# Nanobody design against a DUF1904 protein

The target was a DUF1904 domain-containing protein from Rhodobacterales.

Target sequence: MYGKILNLKFSNMEEAQLAASFFSENIGLKIAEFKIIGFNVFIGQKGDLNVSIKFENVPAIKNFETKYPEIIKGLRKSLVFKETVFLGVCAYTFEKEAAVTEN

Starting nanobody, numbered sequentially: QVQLQESGGGLVQPGGSLRLSCAASGLTSRTNVMSWYRQAPGKERELVATTYYGIPGTQYADSVKGRFTISRDNAKNTVSLQMNSLKPEDTAVYYCNLKLIYGGKVYRYWGQGTQVTVSS

Backbone model:
Amino acid sequence: MYGKILNLKFSNMEEAQLAASFFSENIGLKIAEFKIIGFNVFIGQKGDLNVSIKFENVPAIKNFETKYPEIIKGLRKSLVFKETVFLGVCAYTFEKEAAVTEN
Amino acid sequence: QVQLQESGGGLVQPGGSLRLSCAASGLTSRTNVMSWYRQAPGKERELVATTYYGIPGTQYADSVKGRFTISRDNAKNTVSLQMNSLKPEDTAVYYCNLKLIYGGKVYRYWGQGTQVTVSS
Repeated sequence: MYGKILNLKFSNMEEAQLAASFFSENIGLKIAEFKIIGFNVFIGQKGDLNVSIKFENVPAIKNFETKYPEIIKGLRKSLVFKETVFLGVCAYTFEKEAAVTEN
Repeated sequence: QVQLQESGGGLVQPGGSLRLSCAASGLTSRTNVMSWYRQAPGKERELVATTYYGIPGTQYADSVKGRFTISRDNAKNTVSLQMNSLKPEDTAVYYCNLKLIYGGKVYRYWGQGTQVTVSS
């Protein structure tokens, strides 16, 4: 299991919120296409955003890396931010069963 | 052009409830964020609650946590604010706010506001 973690710094909370909506649309709706096995978006209080993406194997993450530049380019058309990327191997994982929201 | 229409304000006794609604028309982007703000007389406008398109997360001001619930109907582009256990200090004009990205630009829209008055 491999992980890509994006840390993005925006000027304010408003921009971080817009970026969170962007990643939901452009990655979150394409989990099957990207062979993603875990996806979380965290919004910080000072205009920070963390995006955590998990992949089963090296071929899956390498394929995502070929497509990621076009995704992030779309966001950079609208927002200015500093990006820091972490790539790594998952040493330990635990996920509680995903909750289903009733309406 | 994007337009926001608020409704649901009024006069209510302390401990009562109101449900605010905001309908957005003319939306051109699914990359958007909808919020409720409020402004009491002589005070600065403050953020009350935020919801996101396509993300289940929500955010609340500390003063309303546990009492107010924001919800969103993406099919109708409508956001609602359920306000329970209302207090006199919740008296304010409540504004719907929309922020979106379209054509590589950020746009911000405000509704006209709806008055909420909590009084004995």

All structures and binding outcomes here were computed rather than measured.

## The binder's loops along the target helix

In the first trial, Thr31→Val/Leu100→Met had a positive predicted effect and gave the new working design. In CDR1, Val31 kept threonine's contacts with target Ser21 and Phe22 and also reached Glu25. A methyl in place of a hydroxyl plausibly suited the aromatic ring, although credit could not be separated from CDR3's Met100, which, like leucine, only grazed target Leu18.

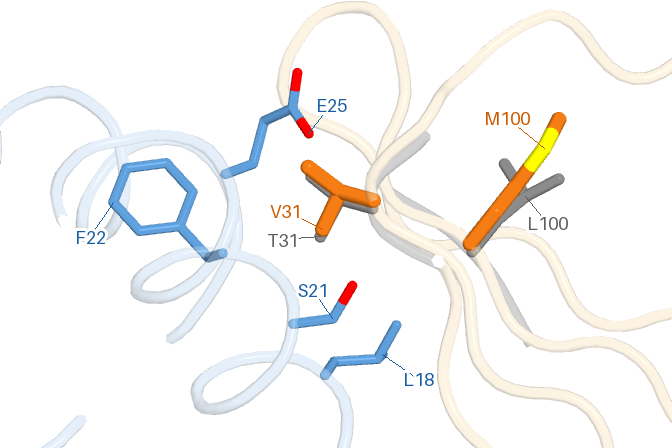
Thr31→Val/Leu100→Met near target Leu18, Ser21, Phe22 and Glu25, with old side chains gray, new ones orange and target residues blue. Here and below, any dashes link polar atoms that lie close in one sampled model; the text goes by what most predictions agree on, which may be fewer bonds.

Val31→Ile/Tyr52→Gln left predicted binding about the same and was not kept. Ile31 retained valine's partners. In CDR2, Gln52 exchanged tyrosine's packing against target Gln17 and Ile43 for a hydrogen bond to Gln17. Other polar contacts with target Glu14, Gln17 and Ser21 were rearranged, and gains may have offset losses.

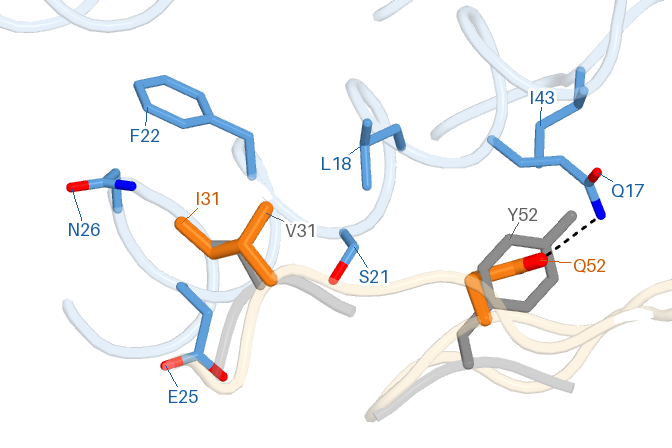
Val31→Ile/Tyr52→Gln with target Gln17, Ser21, Phe22, Glu25 and Ile43.

Asn32→Asp/Thr50→Glu was predicted to diminish binding sharply and was discarded. Binder Asn32 had made a backbone hydrogen bond to target Ser21, and Thr50 had rested against target Gln17. The variant could not be placed reliably, perhaps because the added negative charges faced a helix already carrying glutamates.

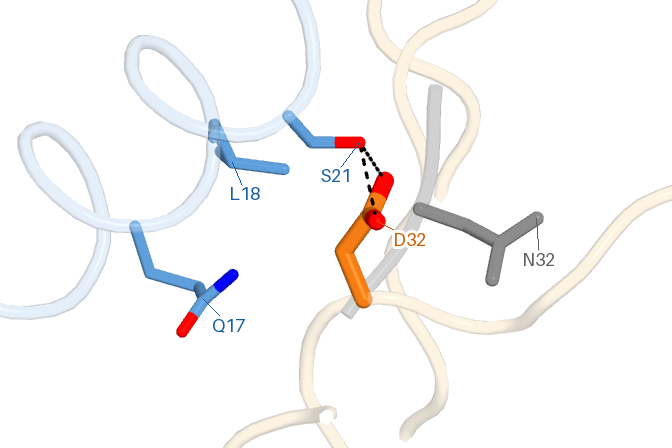
Asn32→Asp beside target Gln17, Leu18 and Ser21.

With Tyr52→Lys/Val106→Arg, the modelled interaction got weaker, so the working design stood. Tyrosine had touched target Gln17 and Ile43, and CDR3's valine had touched target Leu18. Neither charged replacement found a lasting partner, suggesting a poor match to these partly nonpolar surfaces. The binder shifted, losing contacts that included its Arg30 salt bridge to target Glu25.

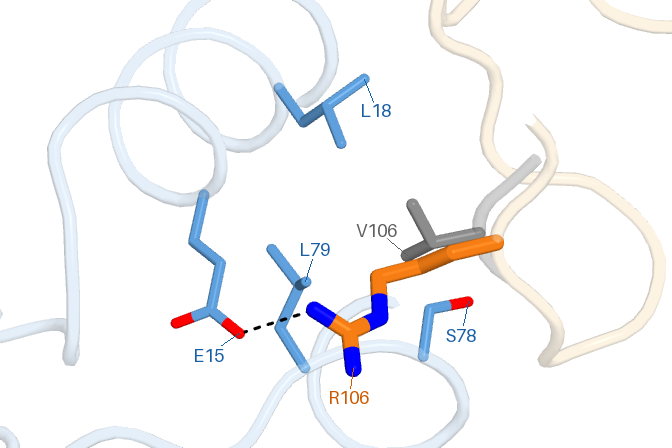
Val106→Arg with target Glu15, Leu18, Ser78 and Leu79.

## Around target Glu14, Gln17 and Ala20

Gly57→Ala/Lys99→Leu was predicted to boost binding and was carried forward. CDR3's Leu99 lay against target Glu14 and Leu18, as lysine had, and binder Val106 gained contact with target Leu79. Lysine had formed no salt bridge, so leucine may have covered Leu18 without the cost of burying a charge. Binder position 57 stayed off the target, but an indirect contribution remained possible.

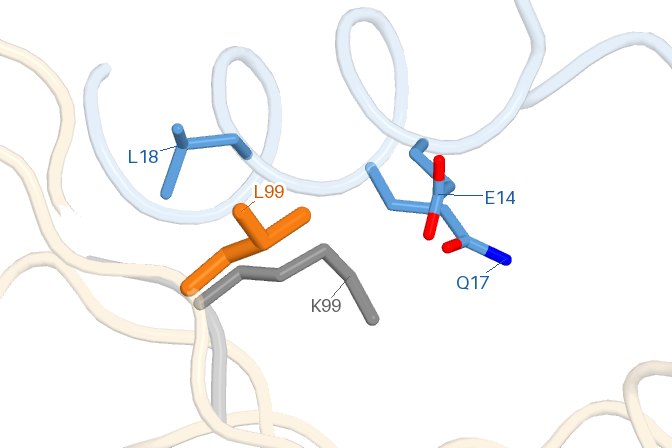
Lys99→Leu against target Glu14, Gln17 and Leu18.

The predicted effect of Gln59→Ile/Leu99→Val was strongly negative, and the pair was dropped. No dependable complex emerged. Isoleucine's side chain could not reproduce the hydrogen bond from CDR2's Gln59 to target Gln17, while the shorter valine may have fallen short of target Glu14 and Leu18.

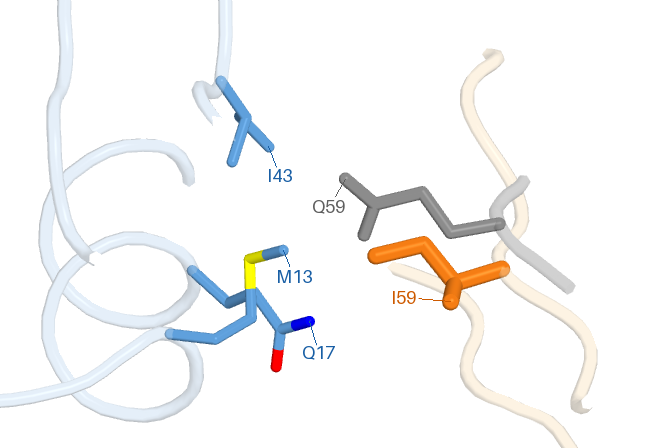
Gln59→Ile near target Met13, Gln17 and Ile43.

Ile55→Leu/Met100→Leu weakened the modelled interaction and was also set aside. CDR2's residue 55 still met target Ala20 and Ser24, and residue 100 still brushed target Leu18. Binder Val106 lost target Leu79, but the replaced residues' own contacts did not explain the decline.

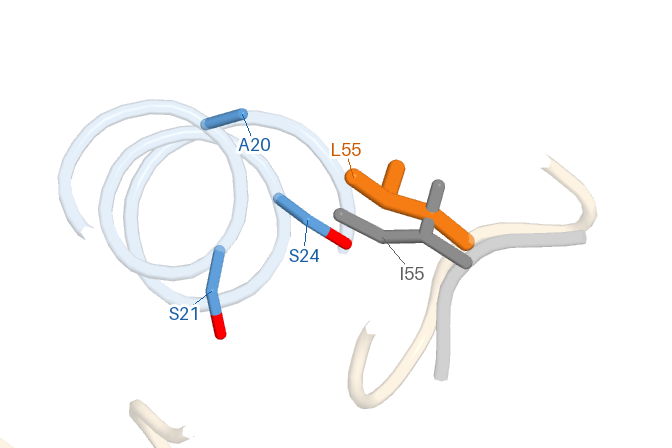
Ile55→Leu beside target Ala20, Ser21 and Ser24.

## The surface surrounding target Leu18 and Phe22

The modelled interaction got stronger with Thr28→Ile/Val31→Ile, which entered the working design. Ile31 met target Ser21, Phe22 and Glu25, as valine had, while CDR1's position 28 had no persistent partner before or after. The extra carbon at 31 may have improved the fit, but this replacement had brought no net gain alongside Gln52, so the cause remained uncertain.

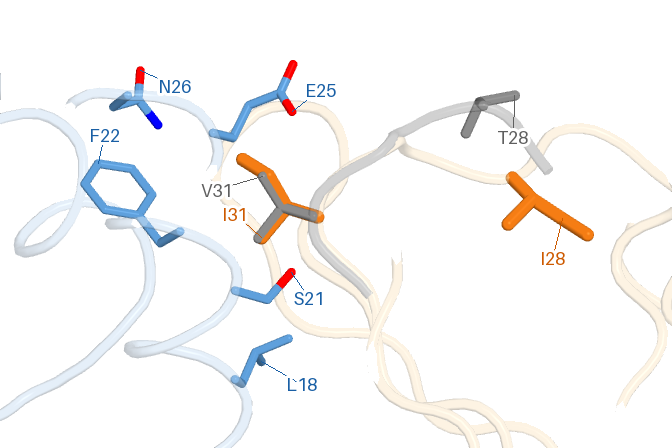
Val31→Ile/Thr28→Ile with target Leu18, Ser21, Phe22, Glu25 and Asn26.

Met100→Val/Arg108→His had a large negative predicted effect and was not retained. The binding geometry became uncertain. Methionine had only skimmed target Leu18, whereas CDR3's Arg108 had formed a salt bridge with target Glu14. Histidine, shorter and mostly neutral, was unlikely to preserve that bridge, but valine might equally have disturbed the loop.

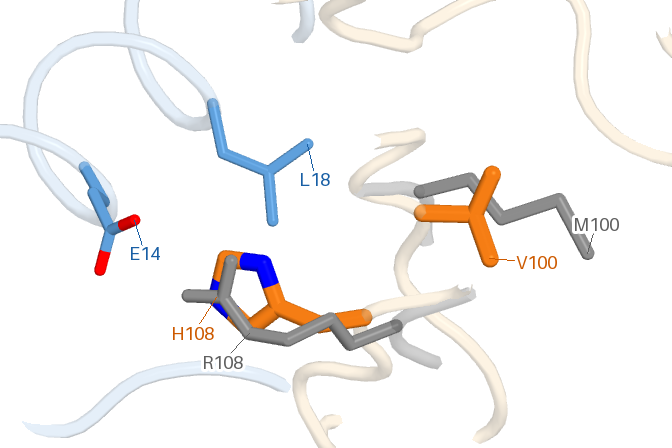
Arg108→His/Met100→Val laid onto the earlier design's pose, near target Glu14 and Leu18.

For Tyr52→Ile/Arg108→Ile, the predicted effect was positive, and both replacements were adopted. Ile52 kept target Gln17 and exchanged Ile43 for Ser21. Binder Tyr53 and Gly54 gained backbone hydrogen bonds to target Ser21 and Ser24, respectively, suggesting that the smaller side chain let CDR2 settle against the helix.

Ile108 made no lasting contact, so the salt bridge to target Glu14 was dispensable here, and its loss alone seemed unlikely to explain the previous trial. Binder Tyr37 also lost a hydrogen bond to Glu14, and Val106 lost target Leu79.

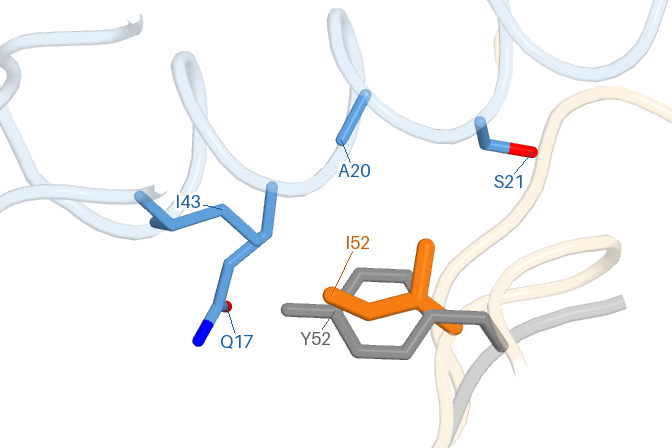
Tyr52→Ile with target Gln17, Ala20, Ser21 and Ile43.

Predicted binding fell steeply with Arg30→Asn/Ile101→Thr, leaving the working design unchanged. CDR1's Arg30 had formed a salt bridge with target Glu25, and CDR3's Ile101 had nestled against target Leu18, Ser78 and Leu79. Removing the charge or making the hydrophobic contact more polar could each explain why no trustworthy arrangement was found.

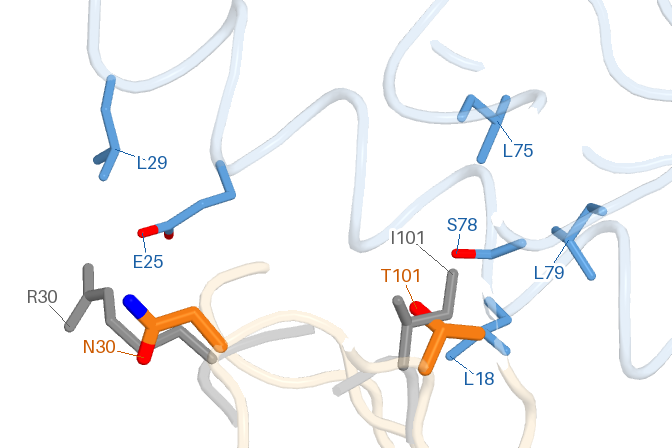
Ile101→Thr/Arg30→Asn overlaid on the earlier pose, with target Leu18, Glu25, Ser78 and Leu79.

Ile31→Thr/Ile52→Tyr made the modelled interaction much weaker and was rejected. The isoleucines had together covered target Gln17, Leu18, Ser21, Phe22 and Glu25, and without them the binder's placement was unresolved. Both restored residues had been accommodated in the starting design, so their suitability apparently depended on the rest of the sequence.

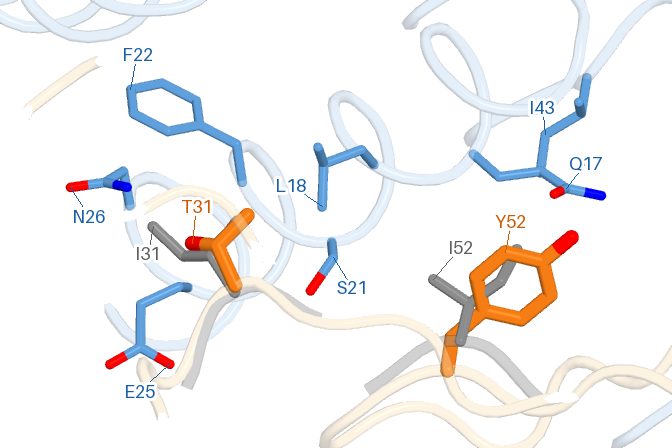
Ile31→Thr/Ile52→Tyr superimposed on the earlier pose, with target Gln17, Ser21, Phe22 and Ile43.

## Backbone contacts at target Ser21 and Ser24

Asn32→Leu/Gln59→His was predicted to diminish binding greatly and was not taken up. The original residues had hydrogen-bonded to target Ser21 and Gln17, respectively, and the variant gave no credible complex. A backbone bond can survive a side-chain change, so leucine may instead have altered CDR1's shape, or histidine may have missed Gln17.

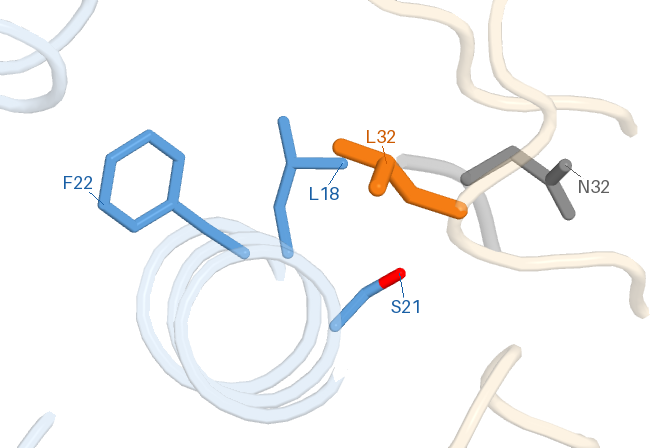
Asn32→Leu laid onto the earlier pose, near target Leu18, Ser21 and Phe22.

Asn32→Glu/Pro56→Arg likewise had a strongly negative predicted effect and was dropped, with the binder's position left in doubt. Glutamate added length and charge at the backbone contact with target Ser21. Pro56 had only lightly touched target Thr101, but its ring may have helped shape CDR2.

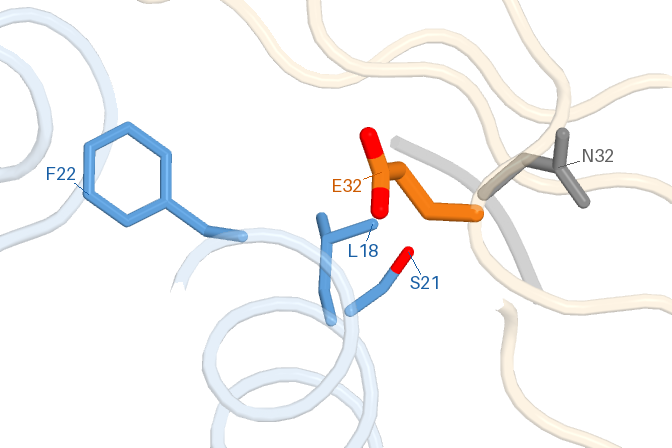
Asn32→Glu overlaid on the earlier pose, beside target Leu18, Ser21 and Phe22.

With Ile31→Phe/Asn32→Ser, the modelled interaction became far weaker, and the working design stayed. No reliable fit was obtained. Phenylalanine may have been too bulky for isoleucine's place against target Leu18, Ser21, Phe22 and Glu25. Small, polar serine may also have lacked asparagine's ability to support the loop at target Ser21.

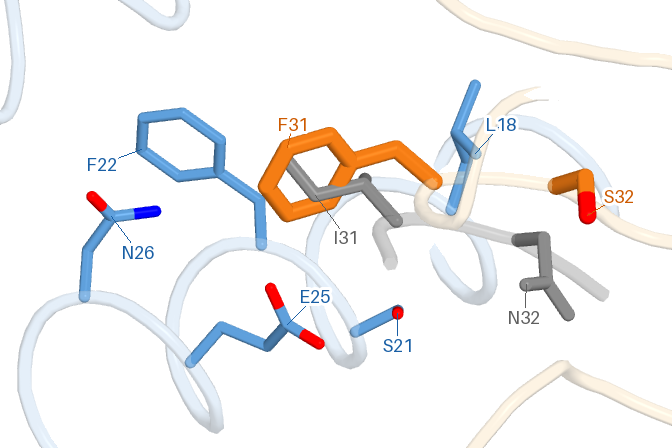
Ile31→Phe/Asn32→Ser with target Leu18, Ser21, Phe22, Glu25 and Asn26.

Gly54→Asp/Leu99→Val was predicted to diminish binding severely and was discarded, having produced no convincing complex. Aspartate may have crowded or strained the turn where glycine's backbone bonded to target Ser24. Valine again shortened the side chain facing target Glu14 and Leu18, though it was never tested alone.

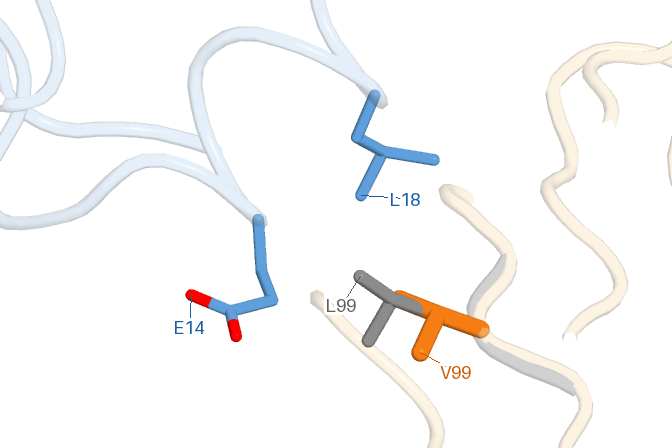
Leu99→Val superimposed on the earlier pose, with target Glu14 and Leu18.

## The whole interface

The best design carried Thr28→Ile/Thr31→Ile/Tyr52→Ile/Gly57→Ala/Lys99→Leu/Leu100→Met/Arg108→Ile. It was predicted to bind far better than the start, with a confidently modelled interface.

Final sequence: QVQLQESGGGLVQPGGSLRLSCAASGLISRINVMSWYRQAPGKERELVATTIYGIPATQYADSVKGRFTISRDNAKNTVSLQMNSLKPEDTAVYYCNLLMIYGGKVYIYWGQGTQVTVSS

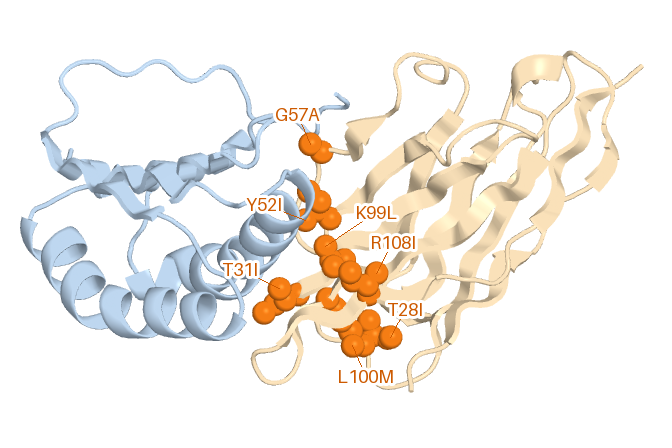
The final complex, with the target pale blue, the binder pale orange and side chains that differ from the start as orange spheres.

Because replacements came in pairs, individual preferences remained inferences. The predictions favored aliphatic side chains around target Leu18, supplied by binder Ile31, Val33, Leu99, Ile101 and Val106, with Ile31 also covering target Phe22. In CDR2, they favored Ile52 against target Gln17 and Ser21, and Ile55 against Ala20. Polar anchors completed the interface: binder Arg30 paired with target Glu25, Gln59 bonded to target Gln17, and binder Asn32, Tyr53, Gly54 and Gly104 made backbone hydrogen bonds with target Ser21, Ser24 or Ser78.

The predictions disfavored variants that replaced binder Asn32 or Gln59, put charge at 52, 54 or 106, shortened 99 or 100 to valine, or placed threonine at 101 or phenylalanine at 31. Overall, they favored medium-sized hydrophobic side chains along the target helix, with the surrounding loop shapes and polar anchors preserved.